The target was a nucleotide pyrophosphohydrolase from Halobacteria. The site lay around its N-terminal helix and included an acidic patch from farther along the chain.

Target sequence: MDEQDRVAAFVAEHGLETDLAYRVLDLESEVGEVAKEVATSTDYGEDPDATAIATDEVGDALFALLALADAADIDADAALDESLAKYESRIESSGDAGSGQQRPGRRRRIRM

Starting antibody Fv, heavy-chain and light-chain variable domains: VH: QVQLVQSGAEVKKPGASVKVSCKASGYNFTSGLMHWVRQAPGQGLEWVGWILPKKGRTFYAQKFRGRVTMTRDTSISTAYMELSRLRSDDTAVYYCARNLMRGDRIEGNYWGRGTLVTVSS VL: QAVLTQPPSVSGAPGQRVTISCTGSSSNDVKLGDFHWYQQLPGTAPKLLIYGNNIRPSGVPDRFSGSKSGTSASLAITGLQAEDEADYYCQSLDIRTIGSVFGGGTQLTVL

Co-folded model of the target and the binder:
Amino acid sequence: MDEQDRVAAFVAEHGLETDLAYRVLDLESEVGEVAKEVATSTDYGEDPDATAIATDEVGDALFALLALADAADIDADAALDESLAKYESRIESSGDAGSGQQRPGRRRRIRM
Amino acid sequence: QVQLVQSGAEVKKPGASVKVSCKASGYNFTSGLMHWVRQAPGQGLEWVGWILPKKGRTFYAQKFRGRVTMTRDTSISTAYMELSRLRSDDTAVYYCARNLMRGDRIEGNYWGRGTLVTVSS
Amino acid sequence: QAVLTQPPSVSGAPGQRVTISCTGSSSNDVKLGDFHWYQQLPGTAPKLLIYGNNIRPSGVPDRFSGSKSGTSASLAITGLQAEDEADYYCQSLDIRTIGSVFGGGTQLTVL
Repeated sequence: MDEQDRVAAFVAEHGLETDLAYRVLDLESEVGEVAKEVATSTDYGEDPDATAIATDEVGDALFALLALADAADIDADAALDESLAKYESRIESSGDAGSGQQRPGRRRRIRM
Repeated sequence: QVQLVQSGAEVKKPGASVKVSCKASGYNFTSGLMHWVRQAPGQGLEWVGWILPKKGRTFYAQKFRGRVTMTRDTSISTAYMELSRLRSDDTAVYYCARNLMRGDRIEGNYWGRGTLVTVSS
Repeated sequence: QAVLTQPPSVSGAPGQRVTISCTGSSSNDVKLGDFHWYQQLPGTAPKLLIYGNNIRPSGVPDRFSGSKSGTSASLAITGLQAEDEADYYCQSLDIRTIGSVFGGGTQLTVL
């Protein structure tokens, strides 16, 4: 049983169905909690090597994303496959332009 | 007013199959999981599996995988459990049950009356 | 798969307090949800007695109570009455699969 099916079954067992807009807002909130944890664990940038992220905050964000995917009738595994194929294509196009040329030292943010 | 109405008792020979039905009324059939639970004479409750009626997803207890199939017909609010290659130790009362509904109240512990399946030569 | 263990039987005299234990098998990779309790009278479907570890549905007398500690749960019945003679089952959820797990059941005899 994949993780999206687990989340869908949990939602159904506990009567947690809600509208899609709430699922989007819930995901945004959970991602915000992860971001807040980075800020507090590093003392707001004073100790960047002290970064800590709680397992349960990652779990909450994952739950929210999978619940969103299921409510939107999106197969999350297939969606990830599409993104990985897209990223692979961008890396190959970027990397094959300069025979004998090193790639830029900075890795670009992946544009989606 | 919530009801789960199950099909009648069945007598089967070893090797046969049985299909038990569970018709729901009084609530939104596609909301929540439908569980199937059996009880052999003089024995305890044994979970068989669940179906998610909205999309027809299922999960079966390991003991029954390969022999049980759960389906539903949303147009008539009915869930089904089919057990194949029956043997004498499959003799039991088979219940459909819906667990608790969320929303600050317990509304939703509903059981069918059970369907006796007797497997004998 | 998770296993819930209950004593096969318990007994008590009218007016006494009895408890029924429910102990989850603890593999570190098994996580159980809330515990629920069912009463089953002979020839009938189970009836929900306690849900969410300690919550009574409407219509269940307050002499029934539940508690949880770690992977174990307990049902307490005070002021024991003859009509409490029944089988009692604990139930929980395997969080990984959303699969249901029942205890083996406990036969309560009122002496």

Every structure and binding outcome here came from prediction, and nothing was measured. Numbering ran sequentially along each chain rather than by an antibody scheme.

At the start, heavy-chain Leu33 and Trp50 and light-chain Ile98 gathered around target Ala9. Heavy-chain His35 hydrogen-bonded to target Glu13, while heavy-chain Lys55 and Arg57 between them formed salt bridges with target Asp5, Asp70 and Asp73.

The first candidate, heavy-chain Trp50Phe, was predicted to underperform the starting design by a wide margin and was dropped. The CDR-H2 tryptophan had rested against target Met1 and Ala9, whereas the mutant could not be placed reliably on the target. The smaller ring probably covered too little of this nonpolar surface.

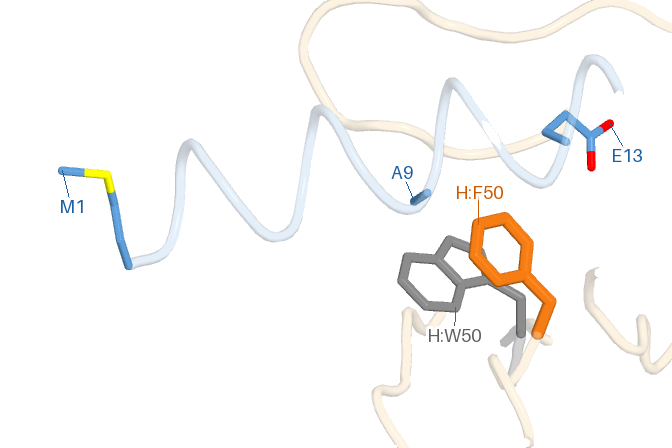
Heavy-chain Trp50Phe, with the old side chain in gray, the new one in orange and target Met1, Ala9 and Glu13 in blue. The close-ups each come from a single predicted structure, whose polar contacts are dashed; a bond that most other predictions lack is treated as absent in the text.

Heavy-chain Ser31Asp + Phe59Gly left the modelled hold on the target much as it was, and the incumbent stayed. Ser31 in CDR-H1 had grazed target Glu17, and Phe59 in CDR-H2 had leaned on target Met1. Neither replacement kept a steady contact, suggesting that both interactions were dispensable.

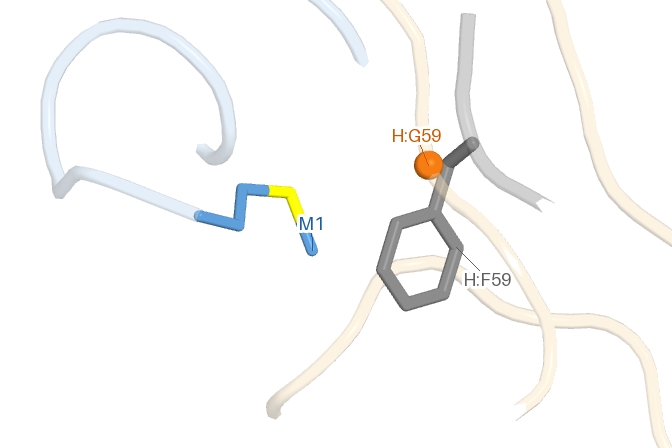
Heavy-chain Phe59Gly with target Met1.

With the incumbent as the baseline, heavy-chain Leu33Trp sharply lowered predicted affinity and was rejected. The CDR-H1 leucine had fitted against target Ala9, Ala12 and Glu13, but tryptophan yielded no trustworthy arrangement of the complex. Alanines let a partner approach a helix closely, so there may have been no room for an indole.

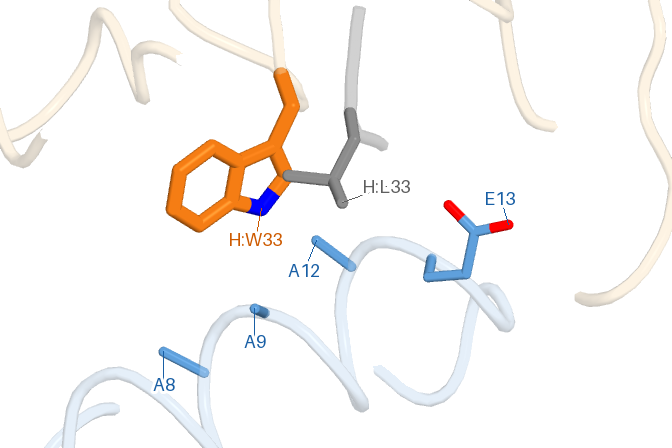
Heavy-chain Leu33Trp with target Ala8, Ala9, Ala12 and Glu13.

Relative to the incumbent, heavy-chain Met101Lys + Arg102Lys seemed to favor complex formation in the model, and both mutations were carried forward. Neither CDR-H3 position had engaged the target consistently. Lys101 now lay against target His14 and hydrogen-bonded to it, while Lys102 remained free. Lysine's hydrocarbon stem and polar tip can both suit a histidine ring, but the paired change did not establish the source of the gain.

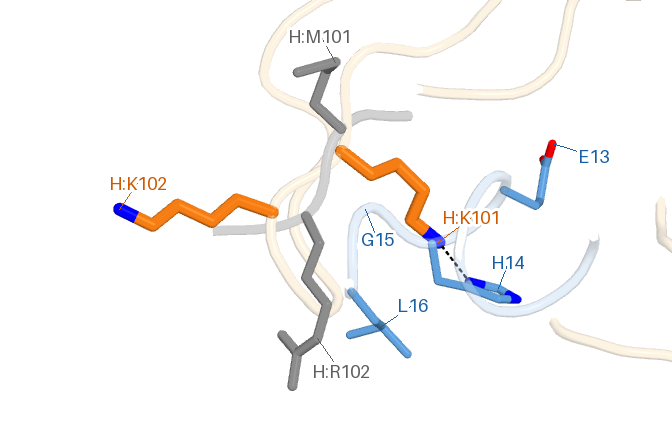
Heavy-chain Met101Lys + Arg102Lys with target Glu13, His14, Gly15 and Leu16.

Applied to this new incumbent, heavy-chain Arg57Lys + Asp104Gly was predicted to benefit binding, and the pair was kept. In CDR-H2, Lys57 preserved the arginine's packing and salt bridge with target Asp5. In CDR-H3, where Asp104 had lacked a stable contact, Gly104 formed a backbone-to-backbone hydrogen bond with target His14, and neighboring Gly103 gained one with target Gly15. Glycine's flexibility, or the removal of a negative charge near an acidic surface, may have let the loop settle, although neither mutation was tested alone.

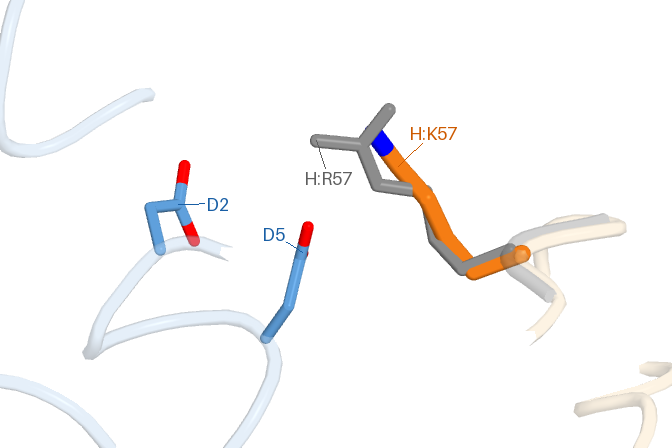
Heavy-chain Arg57Lys with target Asp2 and Asp5.

The candidate carrying light-chain Ile95Trp + Ile98Asp was computed to underperform the incumbent and was set aside. In CDR-L3, position 95 exchanged a glancing contact with target Arg6 for packing against target Phe10. Ile98 had covered target Ala9, Phe10 and Glu13, whereas Asp98 lay against target Met1 and Arg6, forming a salt bridge with the latter. Light-chain Arg96 also lost its backbone hydrogen bond to that arginine. The new interactions apparently did not repay those losses.

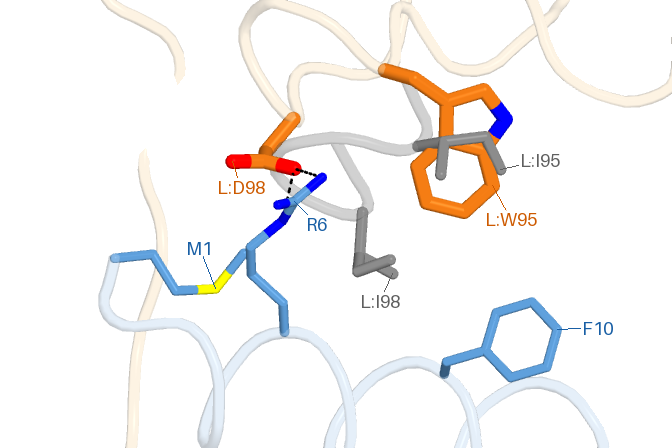
Light-chain Ile95Trp + Ile98Asp with target Met1, Arg6 and Phe10, the old binder superimposed on the new pose.

Heavy-chain Gly103Ser + light-chain Thr97Ile left the predicted grip about the same and was not adopted. Ser103 retained glycine's hydrogen bond with target Gly15, plausibly because it involved only backbone atoms. Ile97 packed against target Met1, which threonine had merely brushed, but this added nonpolar contact brought no evident advantage.

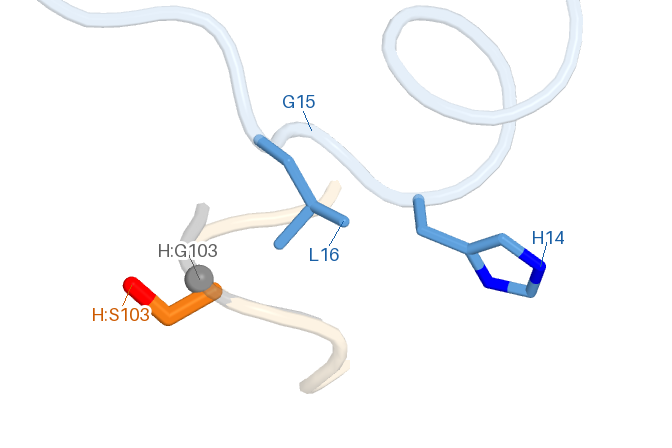
Heavy-chain Gly103Ser with target His14, Gly15 and Leu16.

Heavy-chain Asn99Phe + Lys101Met kept computed affinity near baseline, so the incumbent stood. Position 99 in CDR-H3 only skimmed target Glu13 with either side chain. Met101 lost the hydrogen bond to target His14 but still lay against it. Meanwhile, light-chain Ile95 gained a backbone hydrogen bond to target Arg6, and light-chain Ile98 traded contact with target Glu13 for Arg6. These changes may have balanced out.

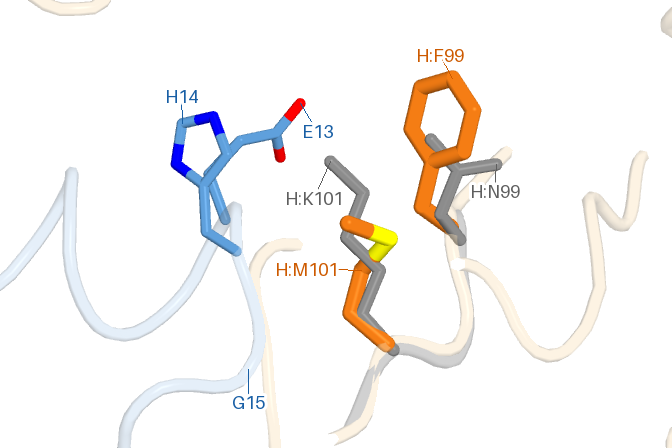
Heavy-chain Asn99Phe + Lys101Met with target Glu13, His14 and Gly15.

Compared with the incumbent, heavy-chain Phe59His + light-chain Arg96Leu appeared to disfavor the modelled complex and was discarded. His59 gave up phenylalanine's contact with target Met1, while Leu96 kept the backbone hydrogen bond to target Arg6. Losing the Met1 contact had been tolerated earlier, so the contacts offered no clear explanation. Removing a positive charge near an acidic target was one possible cause.

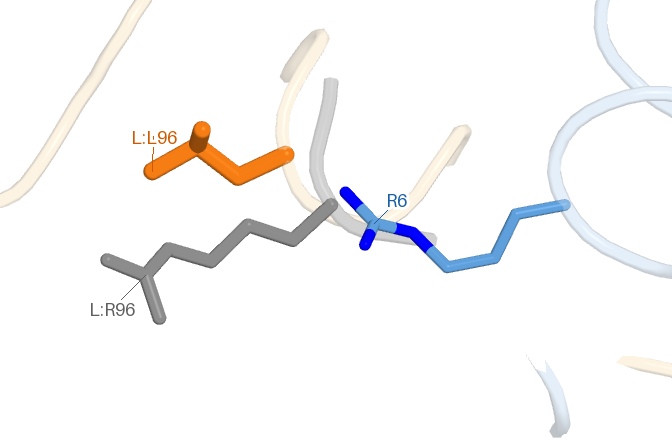
Light-chain Arg96Leu with target Arg6.

Light-chain Ile98Phe was predicted to be highly detrimental to binding and was not retained. Phenylalanine kept isoleucine's contacts with target Ala9, Phe10 and Glu13 and reached His14 as well. Light-chain Thr97 now met target Met1, and light-chain Arg96 pressed against target Arg6, bringing like charges together. The bulkier ring may have forced CDR-L3 into an unfavorable position, a reminder that more contact need not mean a better fit.

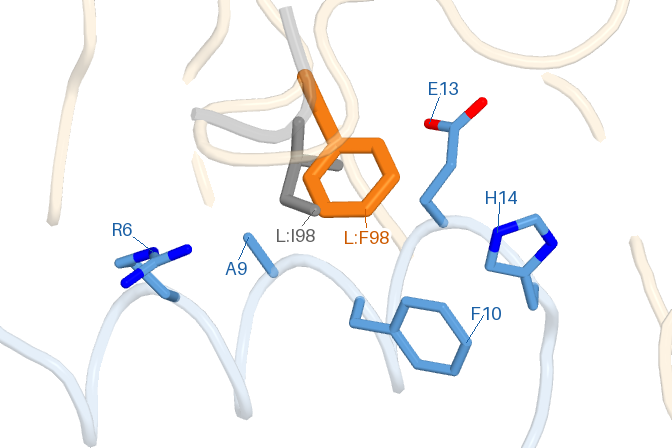
Light-chain Ile98Phe with target Arg6, Ala9, Phe10, Glu13 and His14.

On its own, heavy-chain Lys101Met roughly matched the incumbent in predicted binding, and lysine stayed. Methionine again packed against target His14 without the hydrogen bond. Light-chain Ile95 and Ile98 again engaged target Arg6, with Ile98 releasing target Glu13. Lysine's hydrogen bond therefore looked replaceable and could not readily account for the earlier gain.

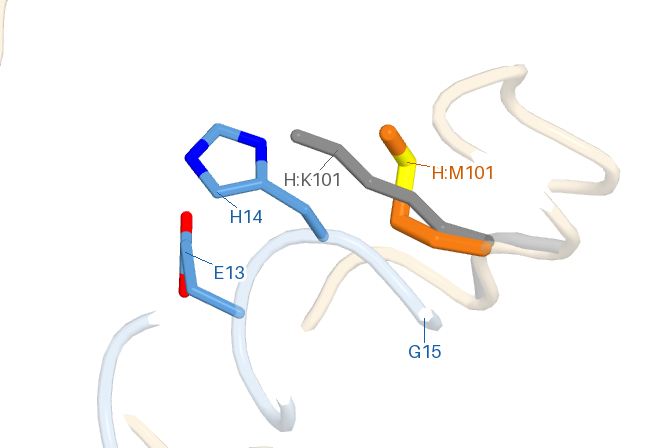
Heavy-chain Lys101Met with target Glu13, His14 and Gly15.

Heavy-chain Asn99Thr + Gly103Tyr left the expected hold essentially unchanged, and neither mutation was kept. Thr99 lost asparagine's faint contact with target Glu13. Tyr103 gave up the backbone hydrogen bond with target Gly15 and only brushed target His14, Gly15 and Leu16. Either that bond contributed little or the other changes offset its loss.

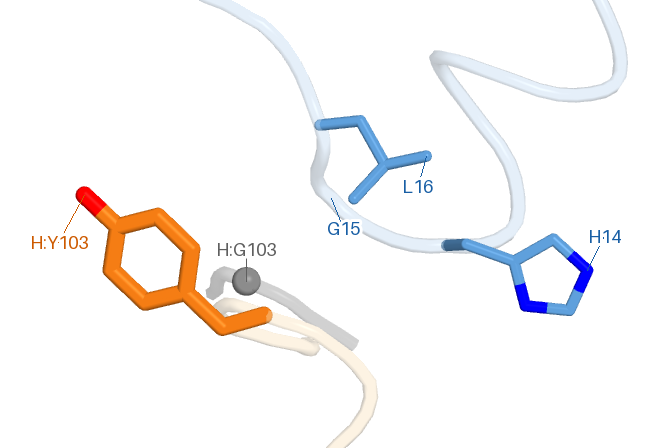
Heavy-chain Gly103Tyr with target His14, Gly15 and Leu16.

Against the same baseline, light-chain Ser100Trp raised predicted affinity, and this candidate became the incumbent. The CDR-L3 serine had made no lasting contact, whereas tryptophan hydrogen-bonded to target Glu13. Its indole NH could probably reach a carboxylate too distant for serine's short hydroxyl, adding a partner for a residue already held by heavy-chain His35. Because the mutation came alone, the gain could be assigned to it.

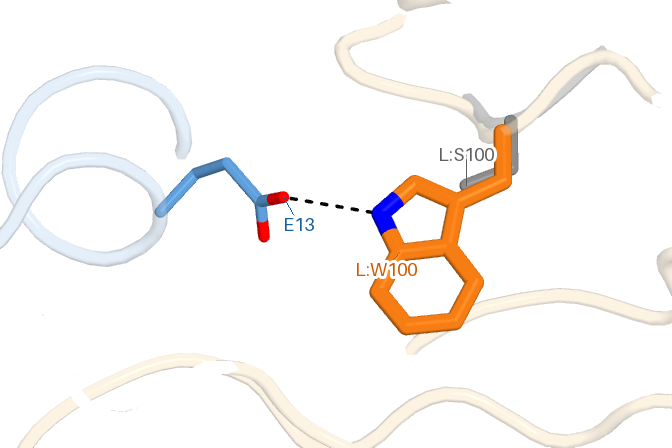
Light-chain Ser100Trp with target Glu13.

Relative to that incumbent, heavy-chain Lys102Arg seemed to leave modelled complex formation unaffected, so lysine remained. It had grazed target Gly15, and arginine grazed both His14 and Gly15. This marginal position apparently accepted either long, positive side chain.

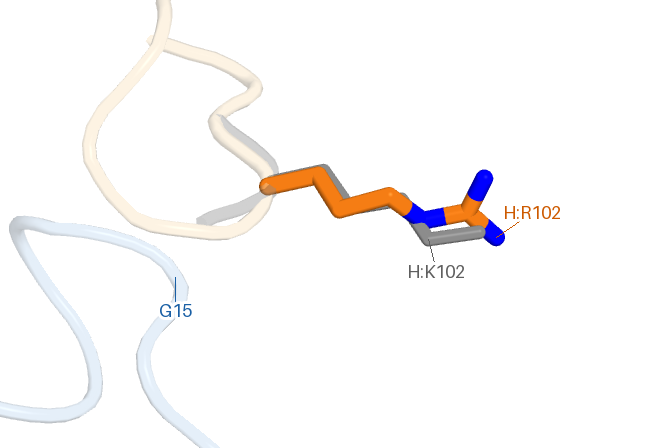
Heavy-chain Lys102Arg with target Gly15.

Heavy-chain Ser31Thr was predicted to be neutral for binding and was not carried forward. Both small hydroxyl side chains scarcely reached target Glu17, so the extra methyl group presumably had little to act on.

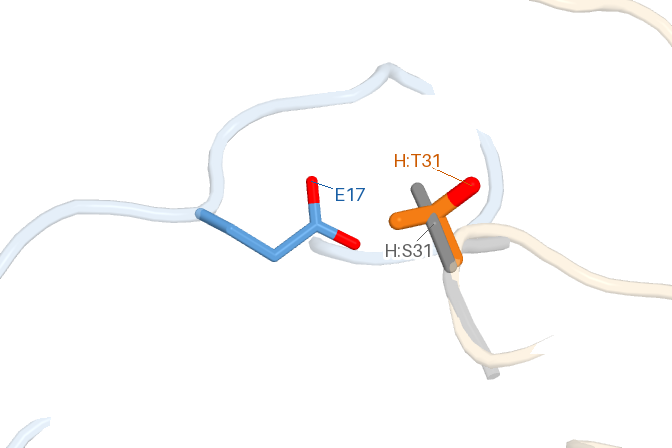
Heavy-chain Ser31Thr with target Glu17.

The best design overall combined heavy-chain Arg57Lys + Met101Lys + Arg102Lys + Asp104Gly with light-chain Ser100Trp. It was predicted to bind far better than the start, with moderate confidence in the modelled interface.

Final sequence: VH: QVQLVQSGAEVKKPGASVKVSCKASGYNFTSGLMHWVRQAPGQGLEWVGWILPKKGKTFYAQKFRGRVTMTRDTSISTAYMELSRLRSDDTAVYYCARNLKKGGRIEGNYWGRGTLVTVSS VL: QAVLTQPPSVSGAPGQRVTISCTGSSSNDVKLGDFHWYQQLPGTAPKLLIYGNNIRPSGVPDRFSGSKSGTSASLAITGLQAEDEADYYCQSLDIRTIGWVFGGGTQLTVL

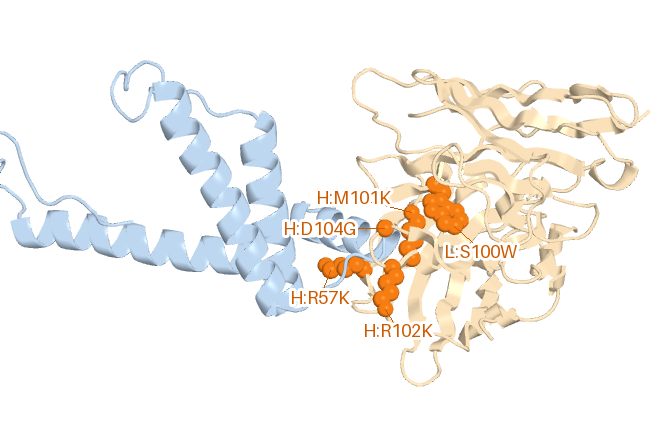
The final complex, with the target in pale blue, the binder in pale orange and side chains that differ from the start as orange spheres.

Taken together, the predictions favored closely fitted nonpolar side chains around target Ala9: leucine at heavy-chain 33, tryptophan at heavy-chain 50 and isoleucine at light-chain 98. Around that core, they favored hydrogen-bond donors for target Glu13, supplied by heavy-chain His35 and light-chain Trp100. The best design also kept positive charges at heavy-chain 55 and 57 facing the target's aspartates, a long side chain at heavy-chain 101 against target His14, and a CDR-H3 backbone, with Gly104, lying along target His14 and Gly15.

Heavy-chain positions 31, 99, 102 and 103 tolerated the alternatives tried. The predictions argued most strongly against shrinking heavy-chain Trp50 or placing bulky aromatics at heavy-chain 33 or light-chain 98. On the weaker evidence of paired mutations, they also discouraged an acid at light-chain 98 and the loss of arginine at light-chain 96.